The binder covered a patch of loops and helices on a thioredoxin-dependent peroxiredoxin from Thermoprotei. At this site, a loop bearing a phenylalanine led into the first turn of a helix, and several lysine and arginine side chains lay nearby. The binder itself was a helical minibinder of 91 residues.

Target sequence: MPPNIGEQAPDFEAESTLGKIRLSDYKGKFVVLYFYPKSFTPGCTREIQRFSELYEEFKKLNAEVIGVSADSITTQKRFAEKYNAKFPVVADKEKKIIETYGVLNEKGTSAQRVTFIIDPEGKIIQILKNLKKAEEHADKALEIIKNKKS

Starting binder sequence: GRLLRRLRRLVRRLVRAFRHAPRDEPADIMAELLFDQAETLQAMIREGVEGARPVLRVVQRIQNQLENSGLSDVPRIRRLIRRVQRLVRQQ

Predicted structure:
Amino acid sequence: MPPNIGEQAPDFEAESTLGKIRLSDYKGKFVVLYFYPKSFTPGCTREIQRFSELYEEFKKLNAEVIGVSADSITTQKRFAEKYNAKFPVVADKEKKIIETYGVLNEKGTSAQRVTFIIDPEGKIIQILKNLKKAEEHADKALEIIKNKKS
Amino acid sequence: GRLLRRLRRLVRRLVRAFRHAPRDEPADIMAELLFDQAETLQAMIREGVEGARPVLRVVQRIQNQLENSGLSDVPRIRRLIRRVQRLVRQQ
């Protein structure tokens, strides 16, 4: 059953571009956990570019960004390097995290474009989906966190 | 000429990447290769190479297919690659 607003974000441990990470280690920070279909595709490229452009603003707000797709770690390292993503990009090749968060597409091949905003206590406070442009996920996540801290 | 040789090399790399799908990570390799080739085609278009624009359109269709569906429809992706091959021969 996919997690809802108000629930604790399901924990996970995963290989990422910054080494192995565990979601619960980020308690004390906001976390923008964004799922995307596939590295090096047009929408996903605009999305990681925008998160990378805004990353310093996220850090100023005590927020971390974590990207997730069903790509291999080799692909994720190349993707993150290409776009200067200083945040962890997770390789969920077996789709375990994607399935736990209920964001597997209908064909079972990849993640849907969905972003979970998680507060410092590990609670999901917003879920972004069905946005017109992929890069809006970054802009909207930043706006939400700004409003929470004001 | 020189343009045709560049486009032929592009197509050979794409065909090789799909030869063993899905046993290898050809979707990941294909996505990265298509990204590089789209950048090359965009540069060629800026340089005034008219034949590059229709090729870019088909490459972008393959990119969108991979984004939305991965390799779930290999026959469709192979048809699109053959269309790239035809467009290159017309140059």

All structures and outcomes described here were computed predictions, and none was measured in a laboratory.

In the starting design, helix 2 of the binder placed A27 and D28 against target K38, E32 against target F40 and R78, F35 against target F40, K82 and Y83, and E39 against target K82. Binder E25, in the preceding loop, paired with target K93. From helix 3, binder Q63 rested on target P42, while binder E67 met target residues T41 to C44 and R113. Each variant was made from the working design, meaning the best design up to that point, and compared with it.

## Variant 1: D28→S

The mutation D28→S improved the predicted affinity for the target. The aspartate, in helix 2, had formed a salt bridge with target K38 but also lay close to the negative charge of target D71. Serine instead hydrogen-bonded to target T75 and R78. Binder E25 gained contacts with target T74, T75 and R78, while binder F35 left target F40, K82 and Y83. Relief of charge repulsion, together with the new polar contacts, probably outweighed the lost salt bridge. S28 was carried forward.

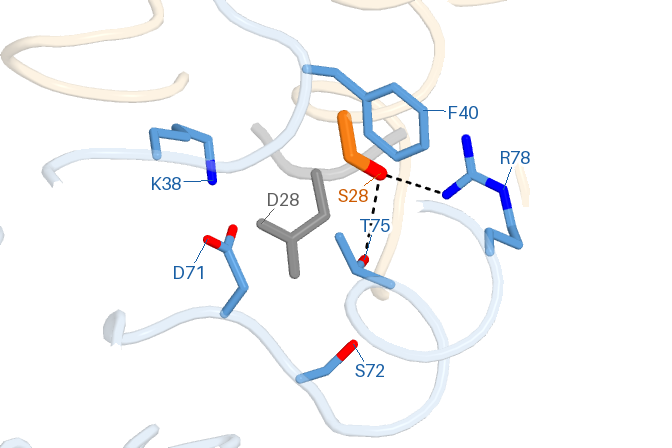
Binder D28→S near target K38, D71, T75 and R78, with the old side chain in gray, the new one in orange and target residues in blue. The close-ups each come from a single predicted structure, whose polar contacts are dashed; the discussion ignores those that don't recur across predictions.

## Variant 2: E32→Q

With E32→Q, binding was expected to fall far below that of the working design. This helix 2 glutamate had lain against target F40 and K82 and formed salt bridges with target R78 and K82. With glutamine, the binder could no longer be placed reliably on the target. Because glutamine has nearly the same size and shape, the missing negative charge was the likely cause. E32 was retained.

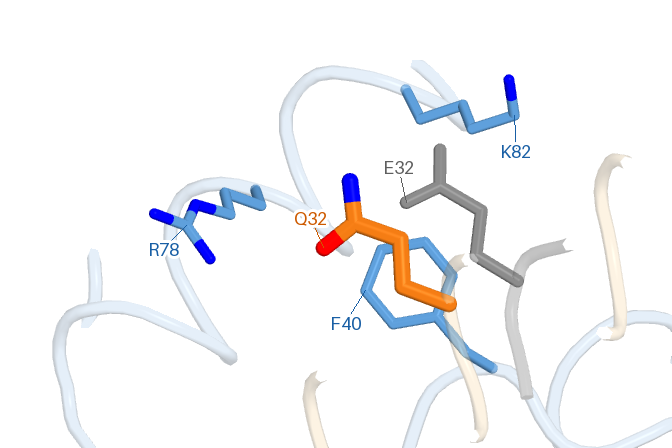
Binder E32→Q beside target F40, R78 and K82.

## Variant 3: E32→P

For E32→P, the verdict was a large loss of predicted binding. No dependable bound arrangement emerged. Proline could not supply the glutamate's salt bridges to target R78 and K82 and, lacking a backbone amide hydrogen, may also have distorted helix 2. Loss of charge was common to both replacements at this position, and the working design kept its glutamate.

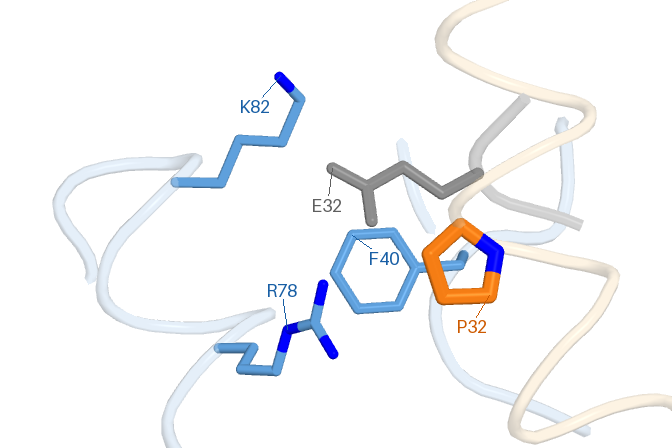
Binder E32→P with target F40, R78 and K82.

## Variant 4: F35→S

The F35→S variant was predicted to enhance affinity. In the working design, this helix 2 phenylalanine had lain against target P42 and T45, whereas serine touched target F40. Binder E39 gained a salt bridge with target K82, binder E67 a hydrogen bond to the backbone of target G43, and binder S28 one to target D71. In exchange, S28 lost its hydrogen bond to target T75, and binder E25 its contacts with target T74 and R78. Removing the bulky ring may have let the surrounding polar groups settle more favorably. S35 joined the working design.

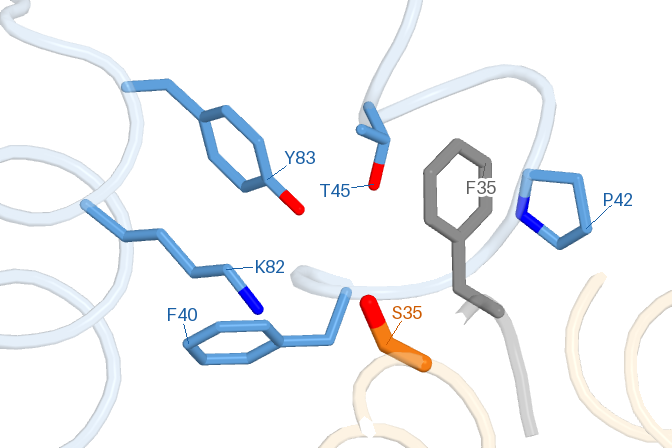
Binder F35→S among target F40, P42, T45, K82 and Y83.

## Variant 5: P75→A

Next to the working design, the P75→A variant was modelled to bind about equally well. Neither proline nor alanine at this helix 4 position made lasting contact with the target. A hydrogen bond appeared between binder S72 and target K107, but brought no evident advantage, and the mutation was not kept.

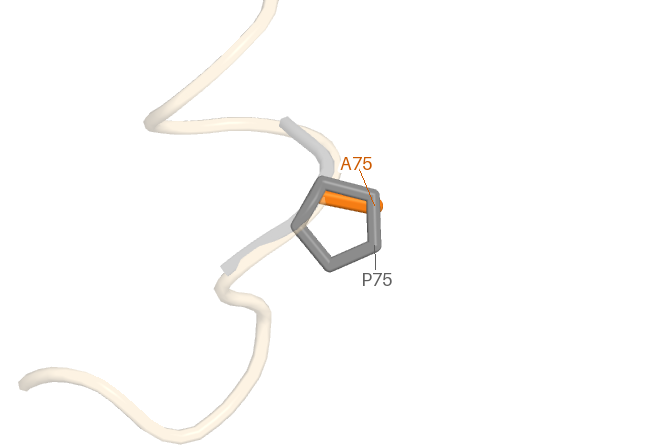
Binder P75→A, with no target residue close enough to be drawn.

## Variant 6: E67→Q

The mutation E67→Q greatly worsened predicted affinity. From helix 3, the glutamate had hydrogen-bonded to target T41 and to the backbone of target G43 and C44, and had formed a salt bridge with target R113. The glutamine variant yielded no trustworthy model of the complex. Backbone amides at the start of a helix, with an arginine nearby, make a natural site for an anion, which a neutral amide presumably could not satisfy. E67 stayed.

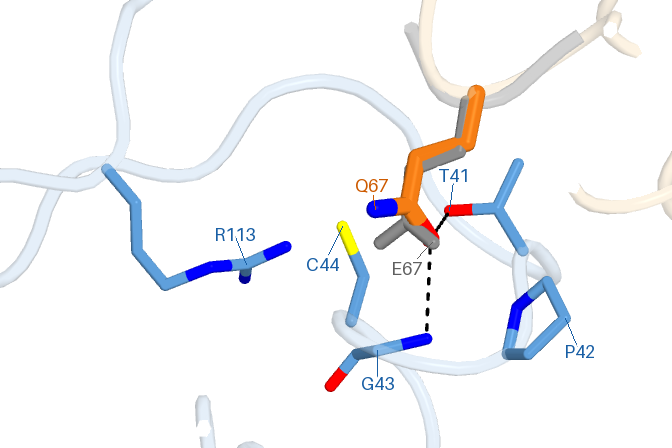
Binder E67→Q beside target T41, P42, G43, C44 and R113.

## Variant 7: A52→V

Once A52→V was introduced, binding was expected to increase relative to the working design. Neither residue at this helix 3 position was in steady contact with the target, and no contacts changed elsewhere, so the interface did not explain the gain. Valine may have improved packing within the binder, although this remained conjecture. V52 was carried forward.

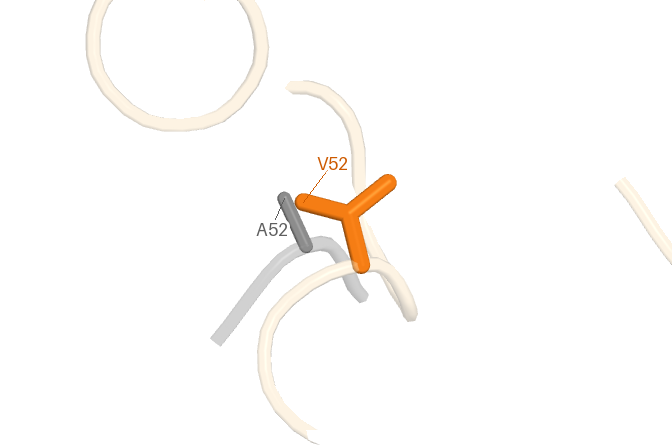
Binder A52→V, with no target residue within drawing distance.

## Variant 8: R61→A

The computed verdict on R61→A was neutral. Although it belonged to helix 3, the arginine had no persistent partner on the target, and neither did the alanine. Its length and positive charge therefore appeared dispensable for the interface. The working design was left unchanged.

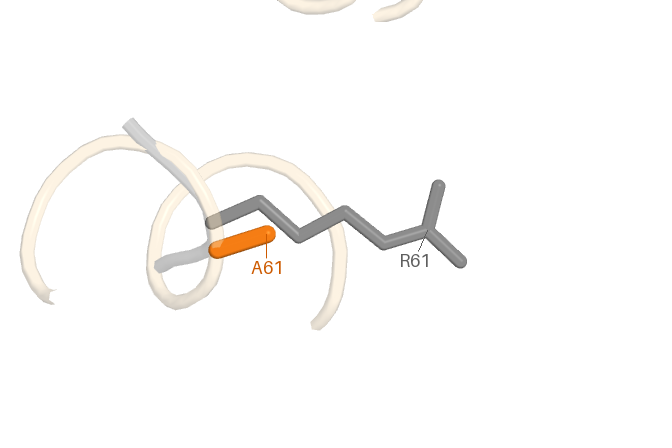
Binder R61→A, with no target residue near enough to appear.

## Variant 9: S69→T

The S69→T variant was predicted to lower affinity. The serine, in helix 3, had only grazed target K107. Threonine packed against that lysine, and binder E25 gained a hydrogen bond to target T75, so the contacts alone did not account for the decline. A side chain branched at its β-carbon may have suited the local backbone less well. S69 was retained.

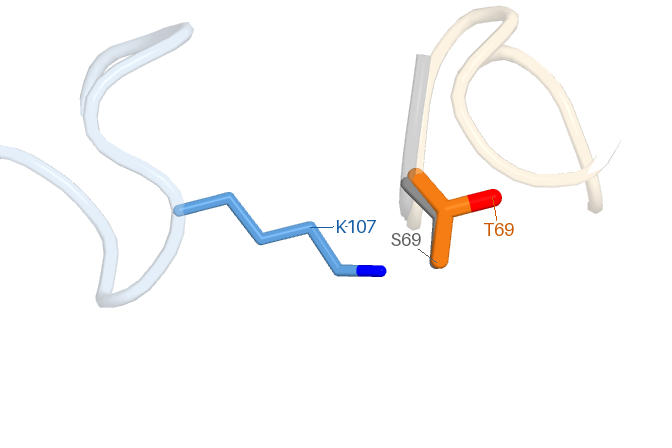
Binder S69→T next to target K107.

## Variant 10: E67→A

Compared with the working design, the E67→A variant was modelled to bind far worse. Its position on the target could not be established with confidence. Alanine had no means of reproducing the glutamate's hydrogen bonds to target T41, G43 and C44 or its salt bridge with target R113. Since both a similar-sized amide and a small nonpolar residue had fared badly, the carboxylate itself seemed to be required. The mutation was discarded.

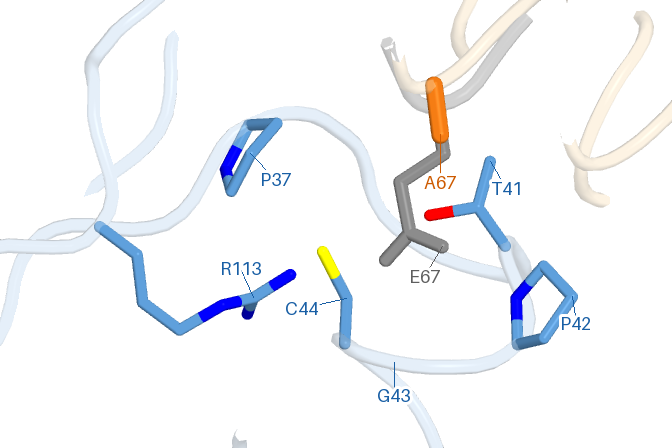
Binder E67→A, laid onto the earlier design's pose, with target P37, T41, P42, G43, C44 and R113.

## Variant 11: A31→L

The mutation A31→L worsened the predicted affinity. The alanine, in helix 2, had rested on target F40, and leucine extended this contact to target K38 and T41. New hydrogen bonds linked binder E25 to target T75, and binder S35 and E39 to target Y83. However, binder S28 lost its hydrogen bond to target D71, and binder E67 lost those to target T41 and the G43 backbone. The added bulk probably shifted the binder enough to loosen these more valuable interactions. A31 was kept.

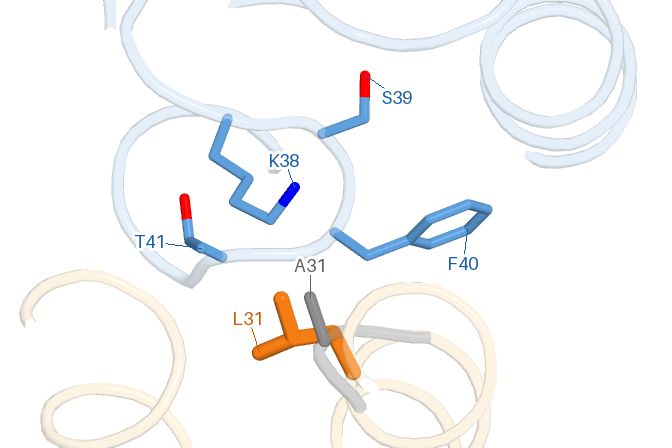
Binder A31→L against target K38, S39, F40 and T41.

## Variant 12: A31→V

With A31→V, binding was expected to decrease sharply. Where alanine had fitted against target F40, valine left the binder without a reliable placement. Both replacements suggested that there was little room beside this target loop. Valine, though smaller than leucine, branches directly next to the backbone, so its bulk may have been harder to turn aside, and it is also less favorable in a helix. The alanine again remained.

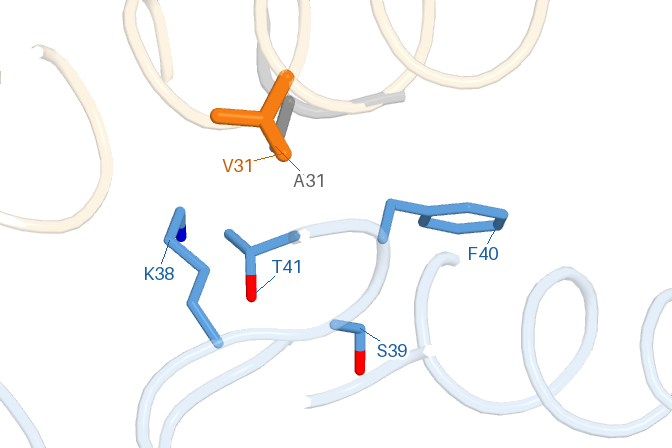
Binder A31→V beside target K38, S39, F40 and T41.

## Variant 13: S69→G

For S69→G, the verdict was a predicted loss. Glycine gave up the serine's glancing contact with target K107 and may have made this part of helix 3 more flexible. Because threonine had increased that contact and also fared worse, local backbone preference was a more plausible common explanation than contact with the lysine. The mutation was not adopted.

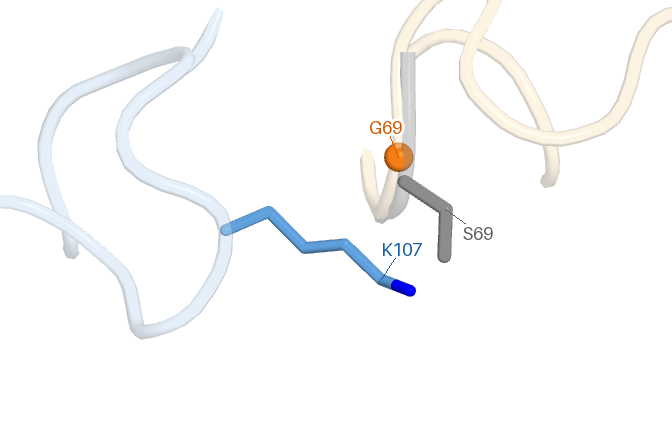
Binder S69→G near target K107.

## Variant 14: P26→R

The P26→R variant was computed to be affinity-enhancing. Neither residue at this position, at the start of helix 2, engaged the target steadily, but nearby binder D24 gained a salt bridge with target K93. The benefit was therefore probably indirect: replacing the rigid proline may have allowed the preceding loop to bring its aspartate toward the lysine. R26 entered the working design.

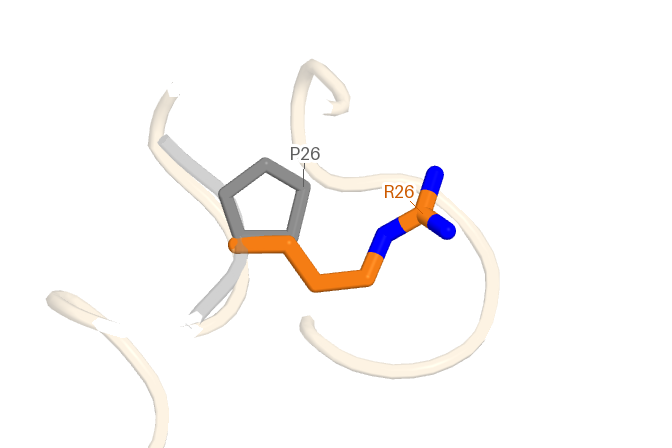
Binder P26→R, with no target residue close enough to be shown.

## Variant 15: T40→I

Next to the working design, the T40→I variant was predicted to bind about as well. This helix 2 position had no sustained contact with the target as either threonine or isoleucine. Binder E67 gained some packing against target G43, without appreciable effect on the outcome, and T40 was retained.

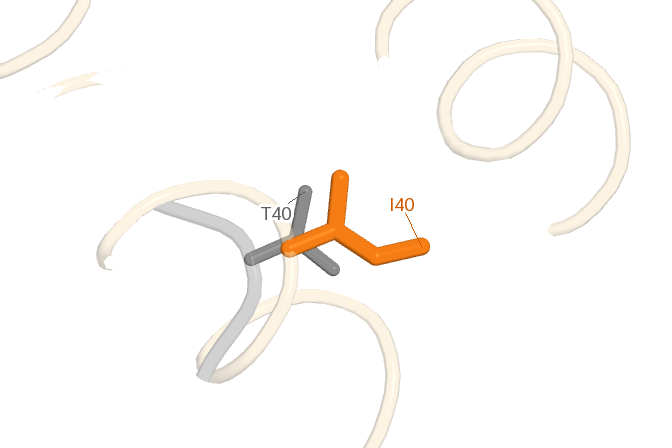
Binder T40→I, with no target residue in drawing range.

## Variant 16: Q37→M

The mutation Q37→M left predicted affinity about the same. Neither the polar glutamine nor the nonpolar methionine made regular contact with the target from this helix 2 position, which was consistent with its tolerance of the change. The mutation was not carried forward.

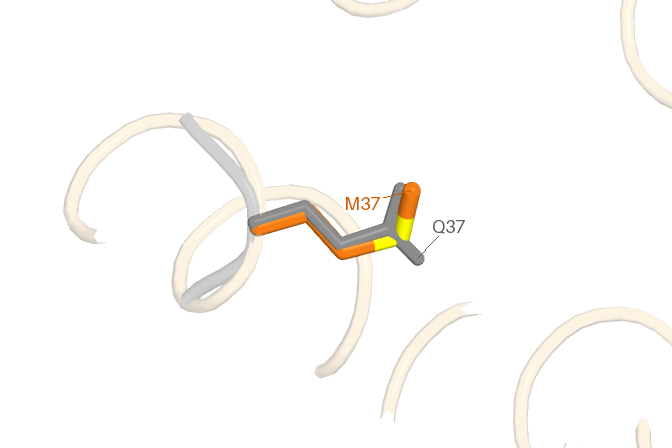
Binder Q37→M, with no target residue near enough to be drawn.

## The final design and the target's preferences

The best design overall was variant 14, which combined D28→S, F35→S, A52→V and P26→R. It was predicted to bind far better than the starting design, and its interface was modelled with confidence.

Final binder sequence: GRLLRRLRRLVRRLVRAFRHAPRDERASIMAELLSDQAETLQAMIREGVEGVRPVLRVVQRIQNQLENSGLSDVPRIRRLIRRVQRLVRQQ

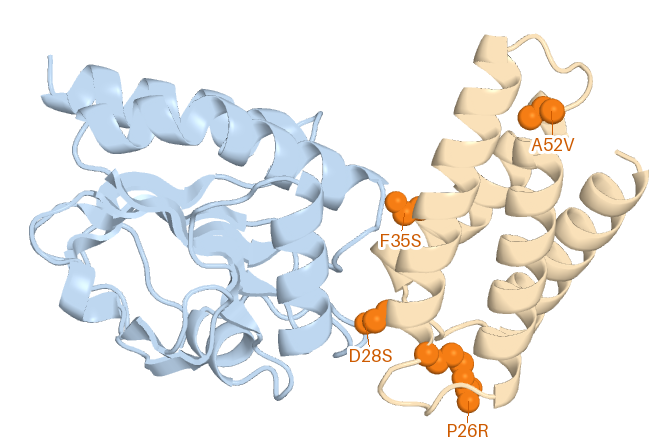
The whole final complex, with the target in pale blue, the binder in pale orange and the side chains that differ from the start as orange spheres.

Above all, the predictions favored two binder glutamates. E67 bound target T41, the backbone of target G43 and C44, and target R113, while E32 lay against target F40 and paired with target R78. Even glutamine was a very poor substitute for either. Further acidic residues complemented the basic surface, with binder D24 meeting target K93, and binder D36 and E39 meeting target K82. Packing came from binder A27 on target K38, binder Q63 on target P42 and binder S72 on target K107. None of these supporting positions was tested by mutation.

Around the two glutamates, the predictions favored small binder side chains: serine at 28 beside target K38 and D71, alanine at 31 and serine at 35 against target F40, and serine at 69 beside target K107. Valine at 52 and arginine at 26 helped without steadily touching the target, whereas the other mutations away from the interface made little difference. The features to avoid, by the same predictions, were loss of the carboxylate at 32 or 67, an aspartate at 28 close to target D71, bulky residues at 31 or 35, and threonine or glycine at 69.